Q: The target is an ABM domain-containing protein from Verrucomicrobiales.

Target sequence: MVFVNLQLRIKKGLESEFIEELNVLLKETRAYEGCHAVYFIQNQDDPSNLEFCSKWDSRQHYENYLQWRIDSGILEDVSNRYGDGDPVWRYFDLVSEF

Starting nanobody, numbered sequentially along the chain: EVQLAESGGGLVEPGGSLRLSCAASGRYLFFYVLGWGRQAPGKQRELVATINFFGRTKYVDSVKGRFTISRDNAKNTVYLQMNSLKPEDTAVYYCNAQRIPASKEPQDSWGQGTQVTVSS

Predicted complex (target, then binder):
């Protein structure tokens, strides 16, 4: 079980449009093999910082999902339209859940 | 949009080793599959090894077990470790970057190449 955090920087002024578009795509993410949860979150002190926190069966399940998005061309398209910097991935073991 | 710069080519004896390096630069390199191709005199260029952002590799049969591709995402650098070199490995080696843009037509970018010569 892996917890994946993906940190993004979004072009100033495009945050709401990005959220609307990604909310459609994230339904497919939640349904993807090995996905257990997806949280789409925005930094309250820096609205151009948006992140995903997601829970997966394994790192390989998440990487399979992300490669599928890459192969579709959607990741490049969304990155060019909305991105303002390189994404940062962090991978965590789920130590405890209460 | 990606720029590729190869280094590490040279002259080596049969059975020897070389390590090629390729510095990649550009935005959003995470959606690129990086690789190495080669072109021997009088032959078509062939892709011999690839590695995705997550470190998953593919090799052609002629180099499998002898060549190892690796990728350092922090340095945006891809390496080709070539062991047990044979005269038939003599070629210009090119760094390669592949992507599927929003148009969904695959795009290849190639570096300028580095000569590898294996001779007795």
């Amino acid at each position: 079980m892996v917890f994946v955090n993906l940190q993004l920087r979004i072009k100033k002024g495009l945050e709401s449009e990005f959220i609307e578009e990604l909310n459609v795509l994230l339904k497919e993410t939640r349904a993807y093999e090995g996905c257990h949860a997806v949280y789409f979150i925005q930094n309250q002190d820096d609205p151009s910082n948006l992140e995903f926190c997601s829970k997966w069966d394994s790192r390989q399940h998440y990487e399979n999902y992300l490669q599928w998005r890459i192969d579709s061309g959607i990741l490049e398209d969304v990155s060019n339209r909305y991105g303002d910097g390189d994404p940062v991935w962090r991978y965590f073991d789920l130590v405890s859940e209460f | 949009e990606v720029q590729l710069a190869e280094s590490g080519g040279g002259l080596v004896e049969p059975g020897g080793s070389l390590r090629l390096s390729c510095a990649a630069s550009g935005r959003y390199l995470f959606f690129y599959v990086l690789g190495w191709g080669r072109q021997a005199p009088g032959k078509q260029r062939e892709l011999v090894a690839t590695i995705n952002f997550f470190g998953r590799t593919k090799y052609v049969d002629s180099v499998k077990g002898r060549f190892t591709i690796s990728r350092d995402n922090a340095k945006n650098t891809v390496y080709l470790q070539m062991n047990s070199l044979k005269p038939e490995d003599t070629a210009v080696y090119y760094c390669n970057a592949q992507r599927i843009p929003a148009s969904k037509e695959p795009q290849d970018s190639w570096g300028q190449g580095t000569q590898v010569t294996v001779s007795s």

All structures and binding outcomes here are computed predictions, with none measured by experiment.

The first trial combines Y28W in the binder's CDR1 with N52R and F54N in CDR2. What happens?

A: Predicted affinity increases, and this design becomes the template, the base for further changes. The pose shifts. W28 keeps the tyrosine's contacts with target S79 and P87 but loses its hydrogen bond to the G83 backbone. N52 hydrogen-bonded to target Q67, whereas the longer, positive R52 lies along Q67 and forms a salt bridge with D71. F54 rested against target E63 and L66, while N54 hydrogen-bonds to N64 and, through its backbone, to Q60 and Q67. Polar side chains seem to suit this polar helix face, though no single change can take the credit.

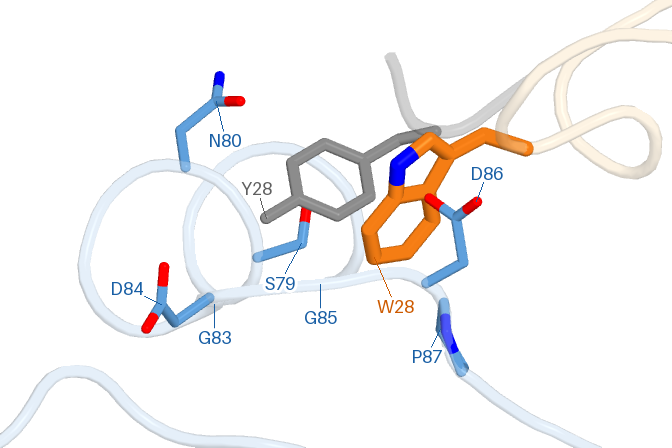
Y28W beside target S79, G83 and P87, with the old side chain gray, the new one orange and target residues blue. Here and below, any dashes link polar atoms that lie close in one sampled model; a bond that most other predictions lack is treated as absent in the text.

Q: What does S103F do in CDR3?

A: Predicted affinity decreases sharply, and the model cannot place the binder reliably. S103 hydrogen-bonds to target E76 in the template. Phenylalanine has no hydroxyl to offer, and its bulky ring is probably a poor neighbor for that carboxylate.

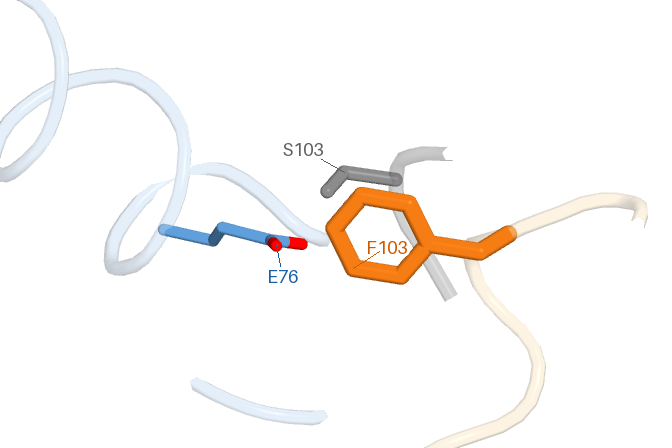
S103F near target E76, overlaid on the template's pose.

Q: And R27K and W28Y in CDR1, together with R52K?

A: Predicted affinity is essentially unchanged, so the template stays. K27 still touches target D86 but lacks the arginine's salt bridge. Y28 covers target S79 and P87 as tryptophan did, and adds hydrogen bonds involving G85 and D86. K52 preserves the contact with target Q67 and the salt bridge to D71. In this combination, substitutes with similar chemistry appear to do the same jobs.

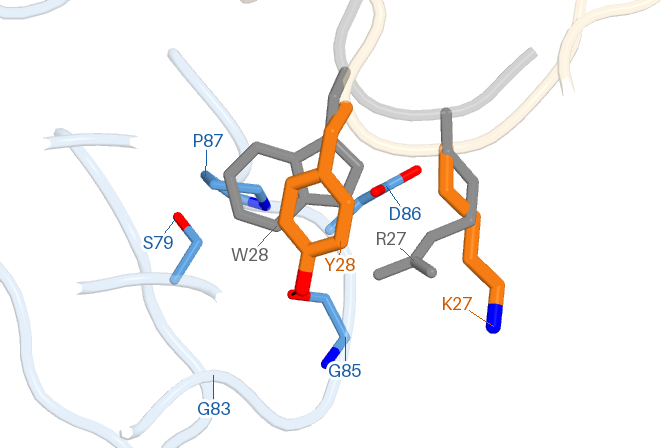
W28Y and R27K near target S79, G85, D86 and P87.

Q: How does N54L fare?

A: There is a large decrease in predicted affinity, with no dependable pose. The template's N54 sits among target Q60, E63, N64 and Q67, hydrogen-bonding to N64. Leucine is similar in size but nonpolar, so the missing amide is a likely cause.

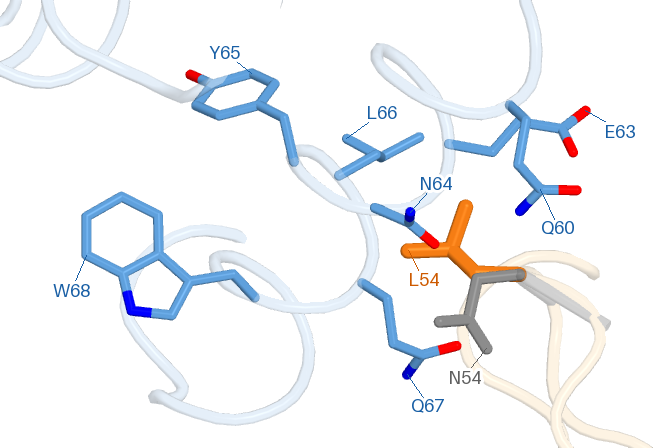
N54L overlaid on the template's pose, among target Q60, E63, N64 and Q67.

Q: What about changing neighboring CDR2 residues together, with R52T, F53Y and N54V?

A: Predicted affinity decreases steeply, and the binder's placement becomes uncertain. Threonine cannot replace R52's salt bridge to target D71, and valine cannot make N54's side-chain hydrogen bond. Tyrosine adds a hydroxyl to the ring that lay against target E63 and L66. Any of these could contribute.

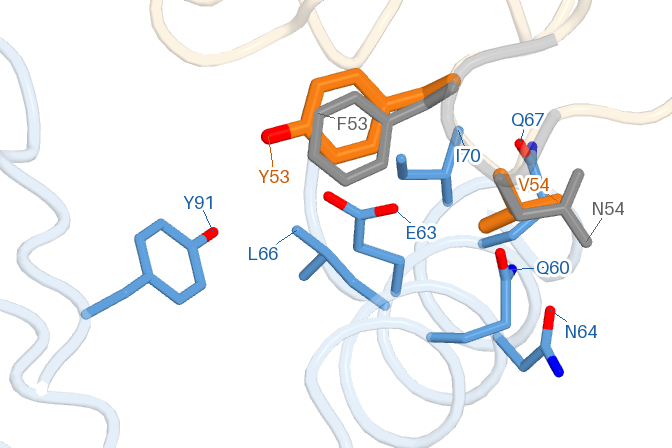
N54V and F53Y overlaid on the template's pose, near target E63, N64, L66 and Q67.

Q: Next come F30Y and F31K in CDR1, with R52L. What is the result?

A: Predicted affinity again decreases greatly, leaving no trustworthy pose. In the template, F30 contacts target I70, L75 and W89, and F31 contacts I70, L75 and E76. The changes bring a hydroxyl and a charge to this mostly hydrophobic patch while removing the charge that pairs with target D71. Both mismatches are plausible causes, but the trial cannot separate them.

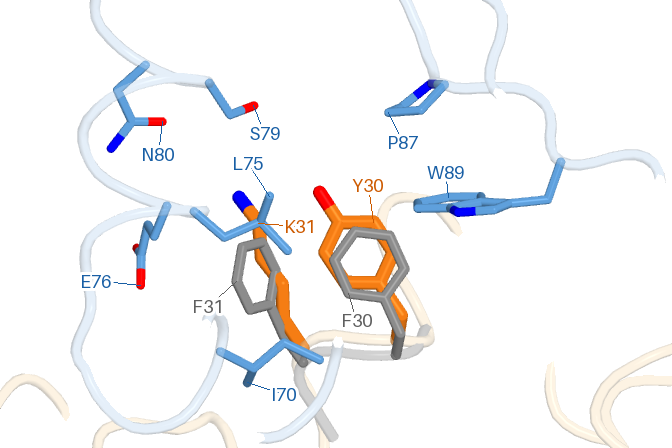
F30Y and F31K near target I70, L75, E76 and W89.

Q: What happens with N54Q?

A: It brings a large decrease in predicted affinity, and the model settles on no convincing arrangement. Glutamine keeps the amide but carries it one carbon farther out. The hydrogen bond to target N64, and perhaps the close approach of the binder's backbone to Q60 and Q67, may depend on asparagine's shorter reach.

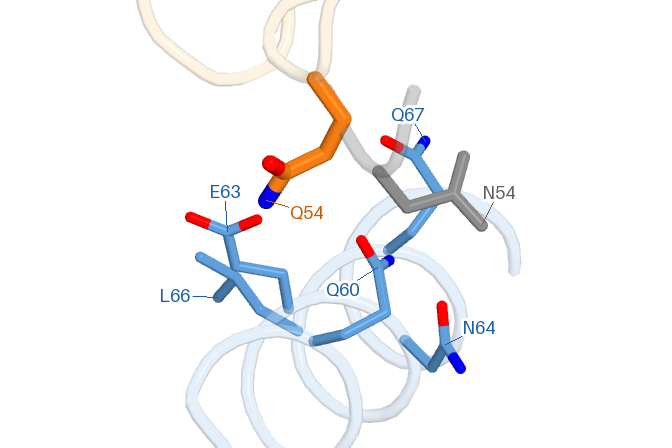
N54Q beside target Q60, E63, N64 and Q67.

Q: And F31L on its own?

A: Predicted affinity increases, and L31 joins the template. Leucine keeps the contacts with target L75 and E76 and gives up I70. Nearby, binder W28 gains contact and a backbone hydrogen bond with target D86, and binder F30 reaches P87, although binder R27 loses its salt bridge to D86. A smaller hydrophobic side chain may let CDR1 settle more snugly against the target's loop.

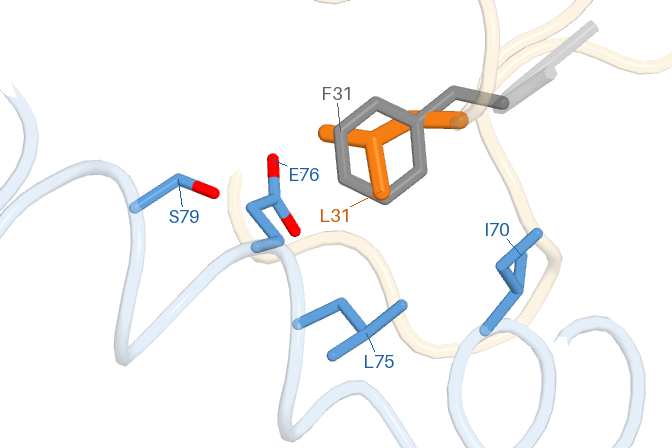
F31L near target I70, L75, E76 and S79.

Q: What comes of I100P in CDR3?

A: The result is an increase in predicted affinity, so P100 is carried forward. Isoleucine lay against target I70, which proline only grazes, and binder F30 also loses touch with I70. The contacts do not explain the gain. Proline restricts the backbone and might hold CDR3 in a useful shape.

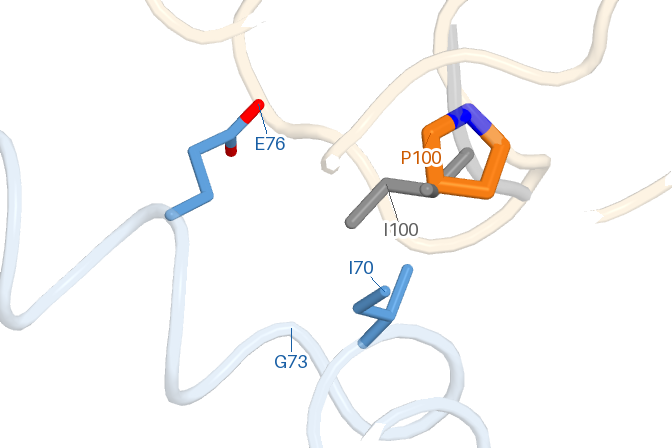
I100P near target I70, G73 and E76.

Q: How about S103P, in the same loop?

A: Predicted affinity decreases substantially. Serine's hydrogen bond to target E76 disappears, and proline finds no lasting contact. Binder K104 loses its backbone hydrogen bond to E76 as well, and new contacts from binder F30 and L31 to target I70 do not compensate. Like phenylalanine, proline lacks the hydroxyl that seems to secure this part of CDR3.

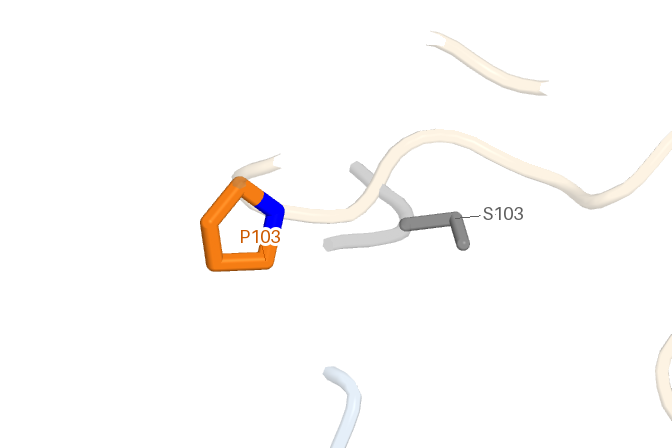
S103P with the template laid onto the new pose, and no target residue near enough to be drawn.

Q: The next trial changes each CDR, with L31T, R52N and R99Y. What follows?

A: A large decrease in predicted affinity. T31 touches target I70 instead of L75 and E76. N52 still meets target Q67 but has no salt bridge to D71. R99 formed a salt bridge with target E76, whereas Y99 makes no consistent contact, and binder K104's backbone bond to E76 also goes. Losing the charge pairs probably hurts, though the individual costs are unknown.

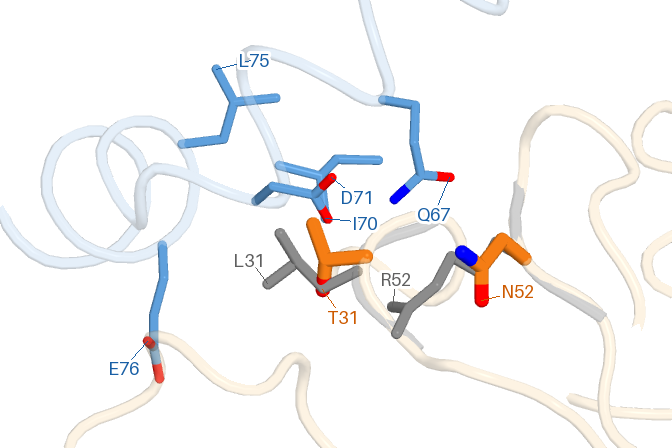
L31T and R52N near target Q67, I70, D71, L75 and E76.

Q: What does N54E do?

A: Predicted affinity decreases markedly. The backbone hydrogen bonds to target Q60 and Q67 survive, but the hydrogen bond to N64 is lost, and a negative charge now sits beside target E63. Together with leucine and glutamine, this suggests that the position needs both the length and the neutral amide of asparagine.

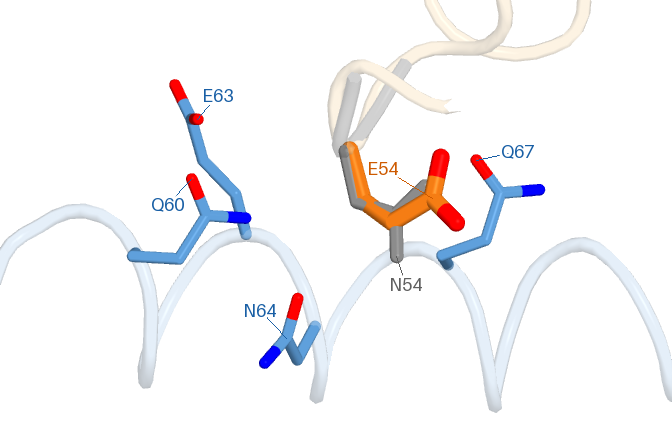
N54E among target Q60, E63, N64 and Q67.

Q: Back in CDR1, what about W28N?

A: Predicted affinity decreases by a wide margin, and the pose is no longer well defined. The template's W28 spreads over target S79, N80 and D86, with a backbone hydrogen bond to D86. Asparagine offers far less surface. Since tyrosine was tolerated in an earlier combination, a broad aromatic ring is probably what matters.

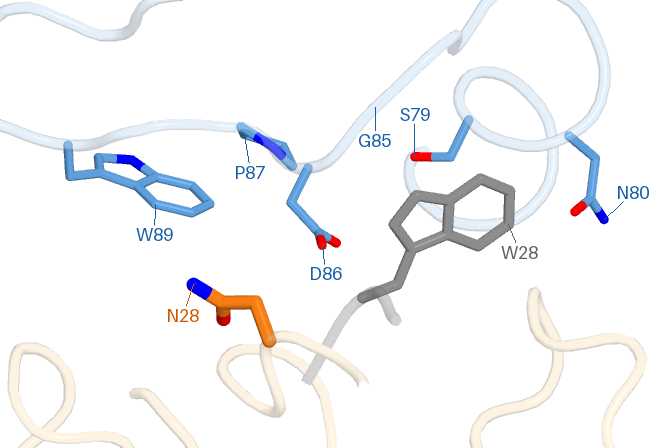
W28N overlaid on the template's pose, near target S79, N80, D86 and P87.

Q: And F30Y and L31H, with E105A in CDR3?

A: Predicted affinity shows a large decrease. Y30 still contacts target L75, P87 and W89, and H31 still contacts L75 and E76. A105 hardly reaches target E76, but it removes a negative charge close to that glutamate, which would normally help. The contacts therefore do not account for the outcome. Burying more polar rings against the hydrophobic patch may be costly.

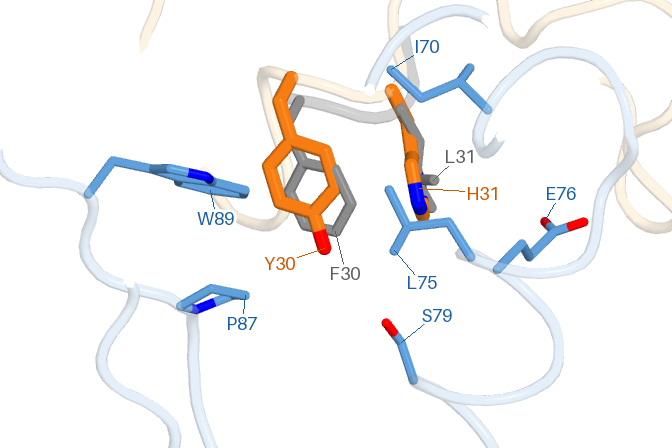
F30Y and L31H near target L75, E76, P87 and W89.

Q: What is the effect of F30S, R52H and N54S together?

A: Predicted affinity decreases heavily, with no reliable placement of the binder. S30 lacks the ring that covered target L75, P87 and W89. H52 is shorter than arginine and mostly uncharged, making it a poor partner for target D71, and S54 lacks the amide that bonded to target N64. The loss cannot be assigned to any one change.

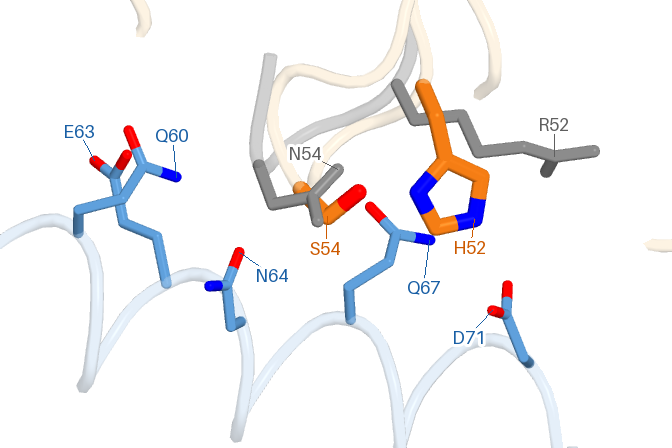
N54S and R52H overlaid on the template's pose, near target N64, Q67 and D71.

Q: How does F30R do alone?

A: Predicted affinity decreases, though less severely than in the previous trial. Arginine keeps contact with target W89 but loses L75 and P87. Binder W28's backbone bond to target D86 and binder F53's contact with I70 also go, while binder R27 regains its salt bridge to D86. A flexible, charged side chain seems to fill this hydrophobic site less well than phenylalanine.

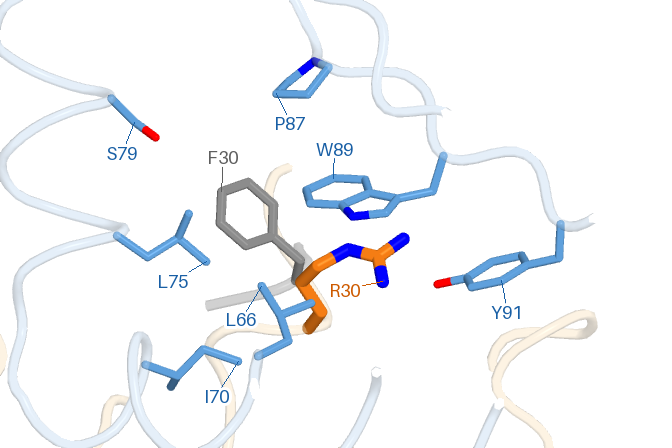
F30R near target L75, P87 and W89.

Q: And F53W in CDR2?

A: Predicted affinity decreases strongly. Tryptophan touches the same target residues, E63, L66 and I70, and hydrogen-bonds to Q67, where phenylalanine did so through its backbone. Its neighbors suffer, however: binder R52 loses target Q67 and the D71 salt bridge, and binder N54 loses its backbone bond to Q60. The larger ring probably pushes CDR2 out of position.

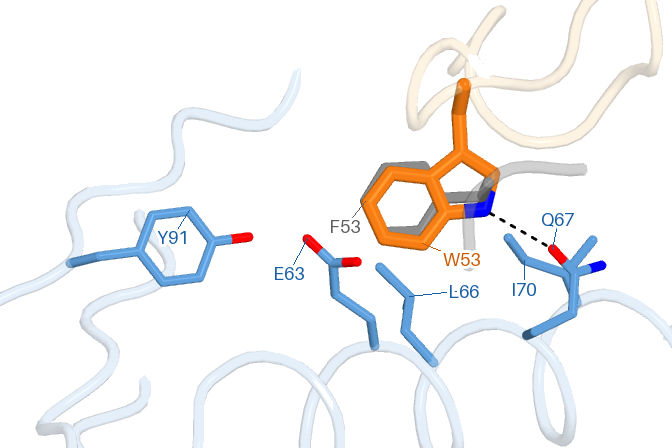
F53W near target E63, L66, Q67 and I70.

Q: Which design is best overall?

A: The template carrying Y28W, F31L, N52R, F54N and I100P. Its predicted affinity is far higher than the starting design's, and its interface is modelled with confidence.

Final sequence: EVQLAESGGGLVEPGGSLRLSCAASGRWLFLYVLGWGRQAPGKQRELVATIRFNGRTKYVDSVKGRFTISRDNAKNTVYLQMNSLKPEDTAVYYCNAQRPPASKEPQDSWGQGTQVTVSS

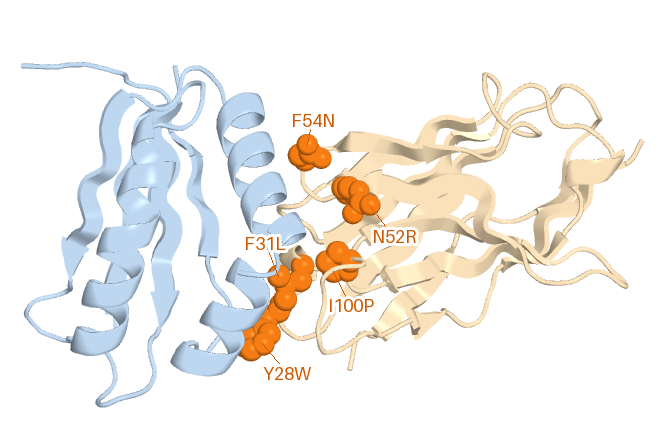
The final complex, with the target pale blue, the binder pale orange and side chains that differ from the start as orange spheres.

Q: What does this target want from a binder?

A: In CDR1, the predictions favor a large aromatic at 28 over target S79, N80 and D86, phenylalanine at 30 against L75, P87 and W89, and leucine at 31 beside L75 and E76.

In CDR2, they favor a long, positive side chain at 52 for target D71, phenylalanine at 53 against E63, L66 and I70, and asparagine at 54 to hydrogen-bond with N64.

In CDR3, they favor proline at 100 and partners for target E76: serine at 103, the backbone of K104 and probably arginine at 99.

They disfavor a small polar residue at 28, a larger ring at 53, leucine or longer polar side chains at 54, and losing the hydroxyl at 103. Polar or charged replacements at 30 and 31, and losing the charge at 52, also look best avoided, though that evidence comes mostly from combined changes.